Mutating a nanobody against a TetR family regulator

The target is a TetR family transcriptional regulator from Paracoccaceae, possibly just one domain of it. The binding site is mostly helical and mixes hydrophobic patches with charged side chains.

Target sequence: MSRPRSVPDAKVMSVVRKLLASGGERAASFAAVSQAAGLAGSSLVQRYGSRQGMVRAALVDGWSDLMARTEAAAGAAPRGAKGGTGFLKQLERGGGDLIALLAPRQRDPALRDLAEGWRARVEAELALRIGTGEGQKPARARDAATLAFAAWLGRLLWQQAGPGGATGLKLKTIVRGRG

Starting nanobody: QVQLQESGGGLVAAGGSLRLSCAASGNIFNSMIVGWYRQAPGKERELVASILSEYFTNYADSVKGRFTISRDNAKNTVYLAMASLKPEDTAVYYCAAKNLNSQSWTRLKASDYQYWGQGTQVTVSS

Predicted structure:
Amino acid sequence: MSRPRSVPDAKVMSVVRKLLASGGERAASFAAVSQAAGLAGSSLVQRYGSRQGMVRAALVDGWSDLMARTEAAAGAAPRGAKGGTGFLKQLERGGGDLIALLAPRQRDPALRDLAEGWRARVEAELALRIGTGEGQKPARARDAATLAFAAWLGRLLWQQAGPGGATGLKLKTIVRGRG
Amino acid sequence: QVQLQESGGGLVAAGGSLRLSCAASGNIFNSMIVGWYRQAPGKERELVASILSEYFTNYADSVKGRFTISRDNAKNTVYLAMASLKPEDTAVYYCAAKNLNSQSWTRLKASDYQYWGQGTQVTVSS
Repeated sequence: MSRPRSVPDAKVMSVVRKLLASGGERAASFAAVSQAAGLAGSSLVQRYGSRQGMVRAALVDGWSDLMARTEAAAGAAPRGAKGGTGFLKQLERGGGDLIALLAPRQRDPALRDLAEGWRARVEAELALRIGTGEGQKPARARDAATLAFAAWLGRLLWQQAGPGGATGLKLKTIVRGRG
Repeated sequence: QVQLQESGGGLVAAGGSLRLSCAASGNIFNSMIVGWYRQAPGKERELVASILSEYFTNYADSVKGRFTISRDNAKNTVYLAMASLKPEDTAVYYCAAKNLNSQSWTRLKASDYQYWGQGTQVTVSS
């Protein structure tokens, strides 16, 4: 079965996210997306309804991609602290602009639901690997995973802040705690 | 406009399985939430499961672990795979869809959905 000749939604979503990352929400106009994706503006309106709808769809697609990469990273990571470190390392290498996905959630409950679902999944995978390494009660493993996730995000944010942004905080320190 | 058409209902023995399909006109996978609802005789219509994407699904507690909602972008179709069926699952099952807006999608009520199918009967015998 041959594919339709129309521009696939996945390409449009990627273009929108690239425009958002480079120029913020206002950069993702129908005109800019039409030019970059090669799809008429009327077709964008037909597919997405509004500019806000198109932007939301692109962010939903981005969260879905991130979740897919999270599941793949978890599937490749063994139990224990080394597995937890490998999991976070693999997730960092998957690309995309996590900060660009996170920022809009403050004002959009639908996007907040997706971000919370992703956070819960990452924390669960970390807890599973931290818990087996320490032999601790599930509640303590969950607490450690919450701290590890927060520290990991802080590390990522600072690394993306520009020249000299690296904190020196290593992934194995995050997973093992105060080490 | 979106039109929804359910299929796959029928009679099945307790412990059995069925797979419901919801075929849609238009592209329901771009930014639409799709939900399966059911209504047993004398009861209110209730959420069974909903899906935004392959990785973002929501289930009622009564079906969690037994039912799986999924979507096929190429066929513009959402499925409800039902396993370990019980007589209590007997109901008319409805497919519903709405455009995603800023509203929390995991807390939607039946009245929030814009499009509804005609329903398909599922009967689970003892």

Everything said here about binding, structures and outcomes alike, comes from computational prediction rather than measurement. Numbering runs sequentially along each chain, not by an antibody scheme. Residues belong to the binder unless marked as the target's. Each candidate is compared with the parent sequence, the best design so far.

1. Q: N30 in CDR1 and T106 in CDR3 hydrogen-bond to target D9 and D113, respectively. Is the N30R, T106K candidate predicted to strengthen or weaken binding? A: Neither; predicted binding stays about the same, and the parent stands. R30 forms a salt bridge with target D9, while K106 only grazes target D113. A gain may be offsetting a loss.

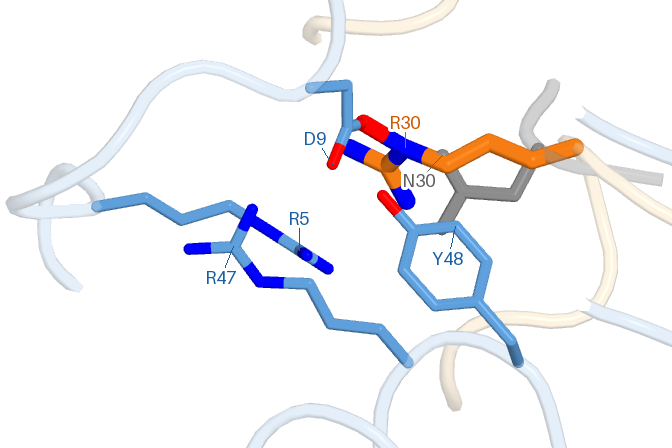
N30R near target D9, R47 and Y48, with the old side chain gray, the new one orange and target residues blue. Each close-up shows one of several predicted models, with close polar atoms joined by dashes; the description keeps to bonds found in a majority of the models.

2. Q: F56 in CDR2 rests against target W63, M67 and L114, and L100 in CDR3 against target R56. Do F56M and L100R make this a weaker binder in the model? A: Yes, far weaker, with no reliable placement. Losing an aromatic ring and adding a charge could each hurt; this candidate cannot separate them.

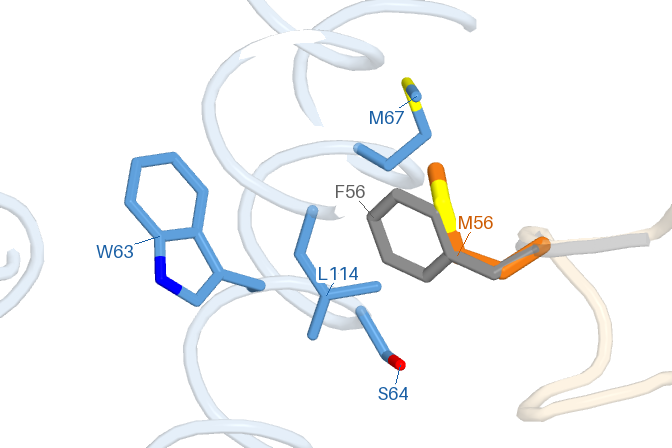
F56M overlaid on the parent's pose, beside target W63, M67 and L114.

3. Q: Good or bad for predicted binding: L100R alone, replacing the leucine against target R56? A: Very bad. The complex again cannot be modelled confidently, so this mutation suffices. Leucine can lie along an arginine's hydrocarbon stem, whereas another arginine probably brings repulsion and extra bulk.

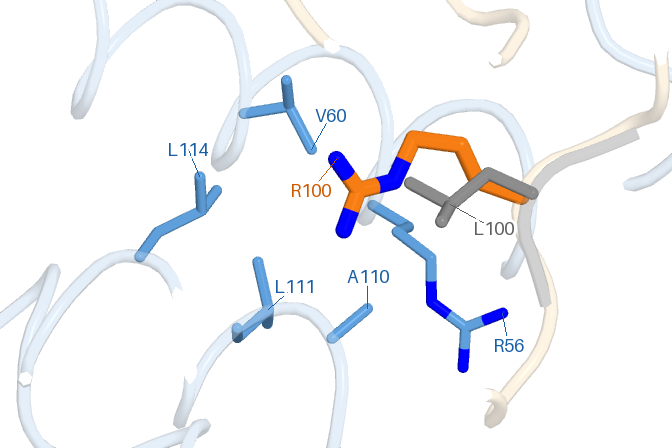
L100R among target R56, V60, A110 and L114.

4. Q: Y55 in CDR2 covers target S64, M67, A68 and E71, F56 meets the neighboring hydrophobic patch, and L100 touches target R56. Do Y55F, F56L and L100Y reduce predicted binding? A: Yes, sharply, leaving no trustworthy pose. All remain largely hydrophobic, which suggests that shape matters too, though no single mutation can be blamed.

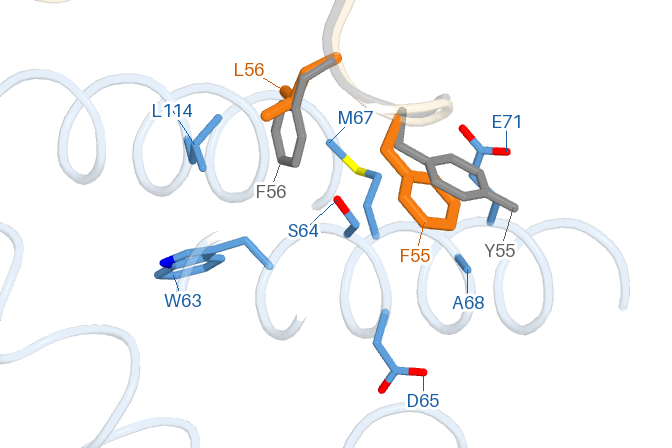
Y55F and F56L overlaid on the parent's pose, near target W63, M67, E71 and L114.

5. Q: In CDR3, N101's backbone hydrogen-bonds to target R56, S104 and W105's backbone bond to target D113, and W105 also contacts target L114. Are N101W, S104Y and W105N predicted to strengthen or weaken binding? A: To weaken it greatly; the docking becomes uncertain. Large rings replace small polar groups while the existing tryptophan goes, plausibly spoiling the loop's fit.

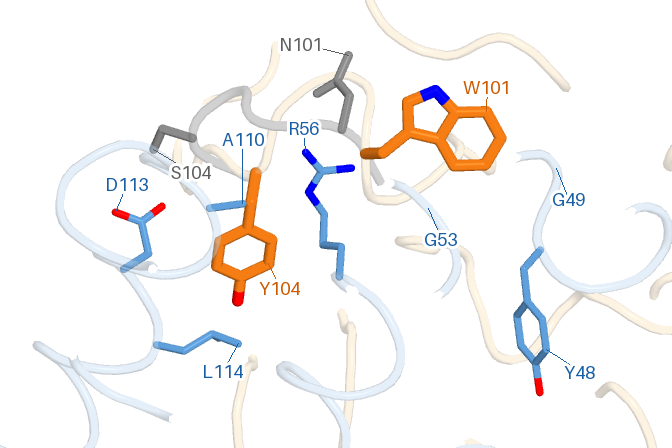
N101W and S104Y overlaid on the parent's pose, near target R56, A110 and D113.

6. Q: N101 and T106 make hydrogen bonds with target R56 and D113, respectively. Do N101Y and T106A make a weaker predicted binder? A: Yes, much weaker, with no dependable structure. The candidate with T106K held up, so suspicion falls on a bulky ring at 101, though alanine's role remains unresolved.

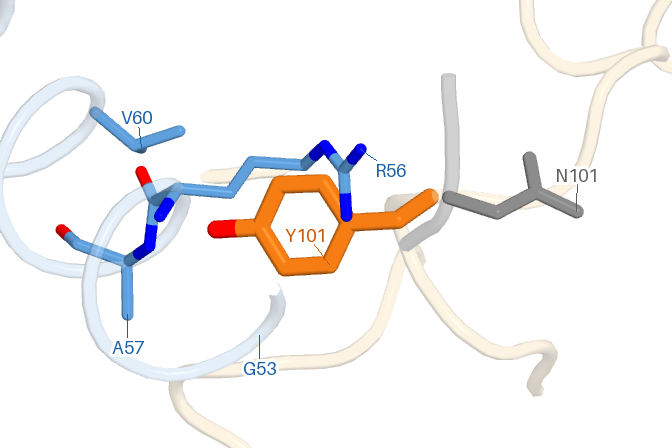
N101Y overlaid on the parent's pose, beside target G53, R56, A57 and V60.

7. Q: Y55 spans the target helix from S64 to E71. Good or bad for modelled binding: Y55V? A: Very bad; this mutation alone leaves the binder without a convincing position. Valine is probably too short to cover the surface that tyrosine does.

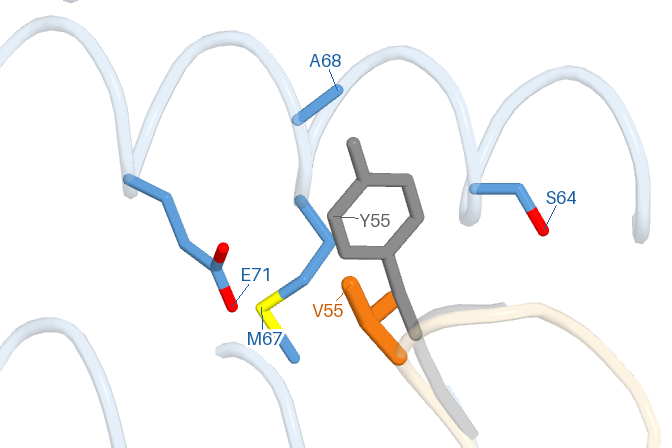
Y55V overlaid on the parent's pose, facing target S64, M67, A68 and E71.

8. Q: E54 in CDR2 has no lasting target contact. Does E54P reduce predicted binding? A: No, it roughly holds, and the parent stays. P54 brushes target S64, while Y55 loses touch with that residue. The loop apparently tolerates proline without profiting.

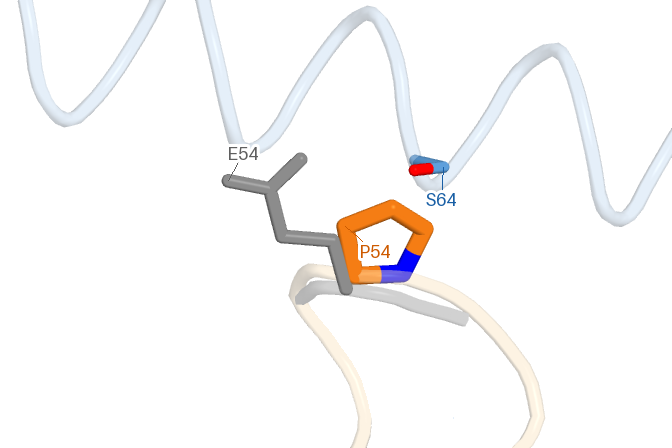
E54P beside target S64.

9. Q: S53 in CDR2 hydrogen-bonds to target S64, and Q103 in CDR3 skims target P109 and A110. Are S53G and Q103P predicted to strengthen or weaken binding? A: To weaken it severely, with no credible pose. Glycine removes a bonding hydroxyl and proline constrains the backbone; either could be responsible.

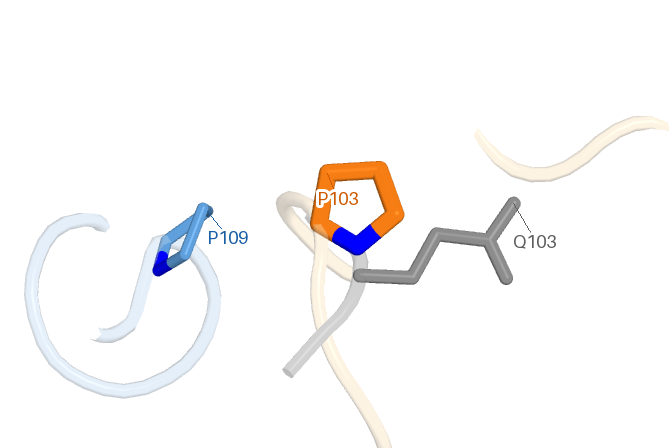
Q103P overlaid on the parent's pose, next to target P109.

10. Q: N30 bonds to target D9, S53 bonds to target S64, and Q103 lightly touches target P109 and A110. Do N30R, S53T and Q103I make a weaker predicted binder? A: No, a stronger one, which becomes the parent sequence. R30 makes its salt bridge, T53 keeps the hydrogen bond while adding packing, and I103 remains peripheral. Y55 loses target S64, and S102 loses a backbone bond to target A110. The new contacts plausibly outweigh these losses, but the credit cannot be divided.

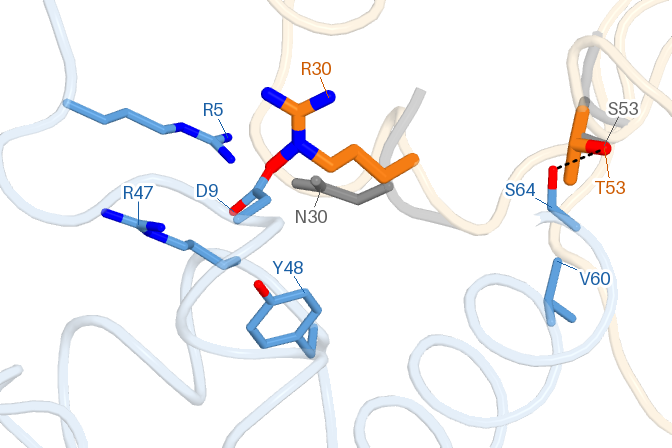
N30R and S53T with target D9, R47, Y48, V60 and S64.

11. Q: N99 in CDR3 makes no persistent contact with the target. Good or bad for predicted binding: N99P? A: Neither, so the parent is unchanged. Proline also stays clear of the target, and any stiffening of the loop brings no evident benefit.

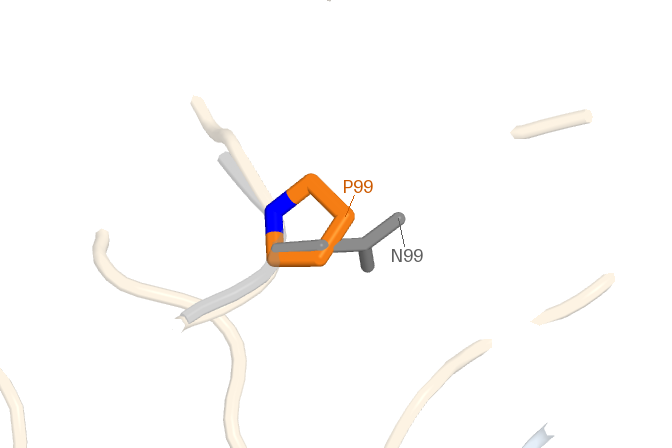
N99P, with no target residue near enough to draw.

12. Q: S102 in CDR3 grazes target R56, D108, P109 and A110, while W105 lies against target D113 and bonds to it through the backbone. Do S102W and W105V reduce predicted binding? A: Yes, greatly. W102 makes only glancing contacts; V105 keeps the backbone bond and meets target A110 and D113. T53 loses its bond to target S64, and L100 leaves target R56, suggesting that moving the bulk along the loop unsettles the wider interface.

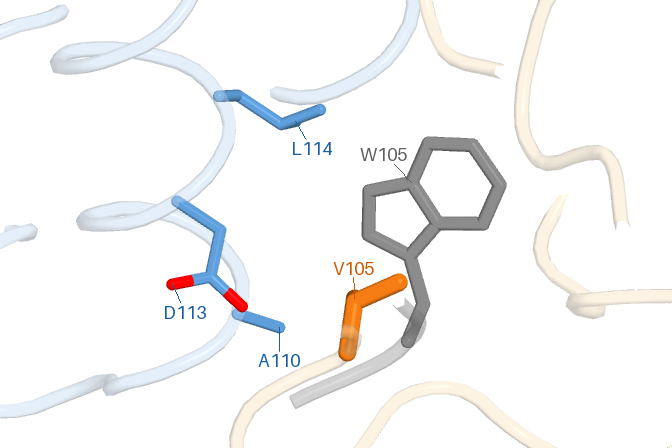
W105V beside target A110, D113 and L114.

13. Q: S31 in CDR1 just reaches target A57, and N99 has no regular partner. Is the S31I, N99P candidate predicted to strengthen or weaken binding? A: To strengthen it, and both mutations enter the parent sequence. I31 settles against target A57, while P99 stays off the target. Since N99P alone changed little, isoleucine's added hydrophobic surface is the likelier cause.

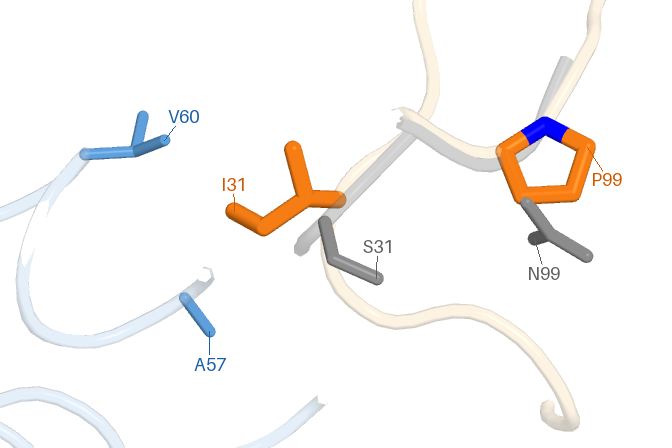
S31I and N99P, with target A57 and V60.

14. Q: R30 pairs with target D9, and S102 and S104 now hydrogen-bond to target R56 and D113, respectively. Do R30Y, S102D and S104I make a weaker predicted binder? A: No, it is about the same, and the parent stays. Y30 moves to target A57, V60 and D61, displacing I31's contact; D102 meets target P109, and I104 leans on target D113. N27, F29 and W105 gain contacts with target R47, D9 and D113, respectively, perhaps compensating for the lost polar bonds.

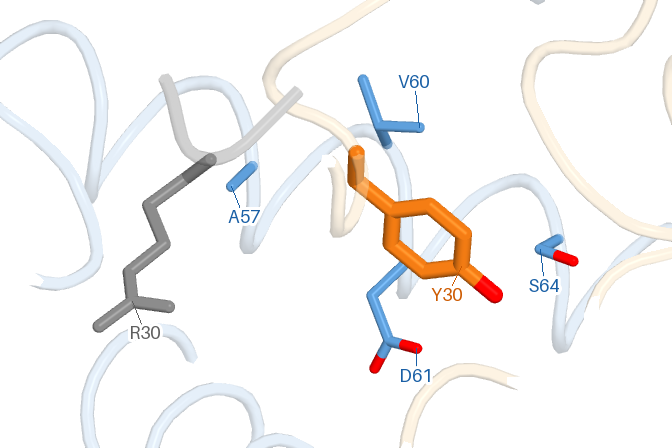
R30Y near target A57, V60 and D61, with the old binder overlaid on the new pose.

15. Q: T106 now presses against target D113 and bonds to it through both side chain and backbone. Good or bad for predicted binding: T106K? A: Neither, and it is not kept. Only the backbone bond survives, and lysine forms no salt bridge. The threonine side chain appears replaceable.

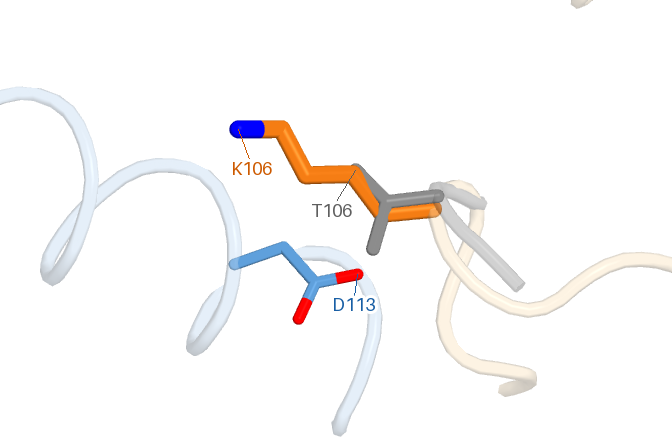
T106K beside target D113.

16. Q: Neither F29 in CDR1 nor N58 in CDR2 touches the target consistently. Do F29L and N58L reduce predicted binding? A: No, they increase it, and both join the parent sequence. L29 nestles against target Y48, while L58 remains out of contact. Backbone hydrogen bonds appear between R30 and target R47, and between S102 and target A110. Better seating of CDR1 may explain this, though neither mutation is tested alone.

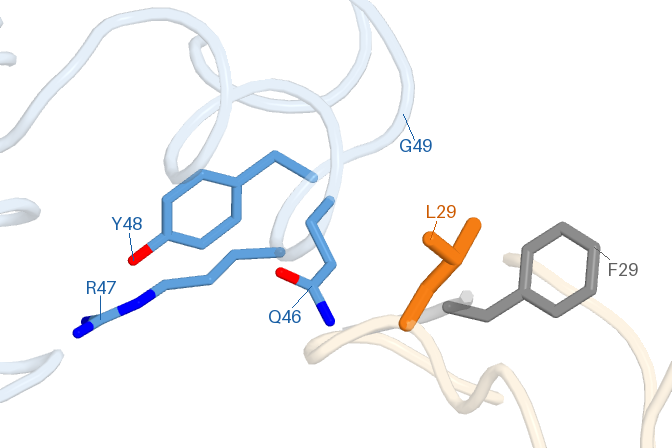
F29L near target Q46, R47, Y48 and G49.

17. Q: M32 in CDR1 has no stable target contact. Is M32G predicted to strengthen or weaken binding? A: To strengthen it, and the mutation is kept. G32 makes no contact either, but its neighbors shift. N27 lies against target R47 and bonds to its backbone, I31 moves from target A57 to Y48, L29 lets go, and R30 loses its backbone bond. Glycine's flexibility probably lets the loop settle differently.

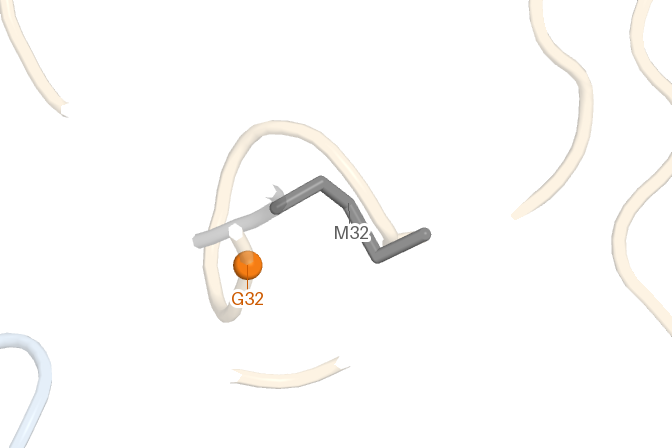
M32G, with no target residue within drawing range.

The best design overall carries F29L, N30R, S31I, M32G, S53T, N58L, N99P and Q103I. It has a confidently modelled interface and is predicted to bind far better than the starting nanobody.

Final sequence: QVQLQESGGGLVAAGGSLRLSCAASGNILRIGIVGWYRQAPGKERELVASILTEYFTLYADSVKGRFTISRDNAKNTVYLAMASLKPEDTAVYYCAAKPLNSISWTRLKASDYQYWGQGTQVTVSS

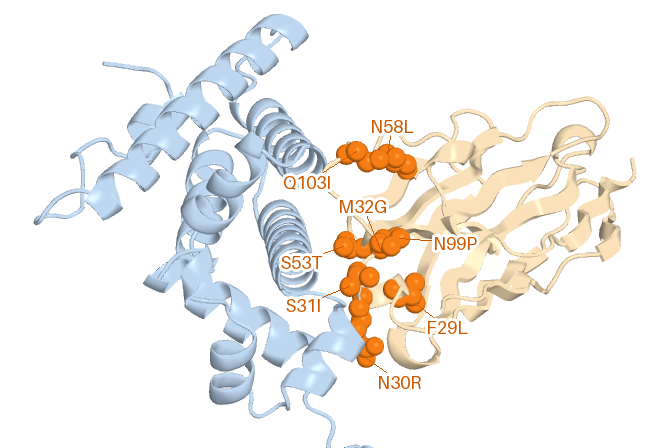
The final complex, with the target pale blue, the binder pale orange and the mutated side chains as orange spheres.

What does this target want? In CDR2, the predictions favor hydrophobic coverage: L52 against target V60 and L114, a large ring at 55 over target M67, A68 and E71, and F56 against target W63, M67 and L114. A small hydroxyl-bearing residue at 53 bonds to target S64.

In CDR3, they favor leucine at 100 beside target R56, with S102 bonding to that arginine. S104, W105 and T106 surround target D113, although 104 and 106 allow some substitution. In CDR1, the favored arrangement has N27 bonding to the backbone of target Q46 and R47, arginine at 30 pairing with target D9, a hydrophobic side chain at 31 against target Y48, and glycine at 32.

The clearest things to avoid are arginine at 100 and shrinking 55 to valine. Large rings at 101 or 102, and replacing F56 or W105, also accompany large predicted losses, though only in combination with other mutations.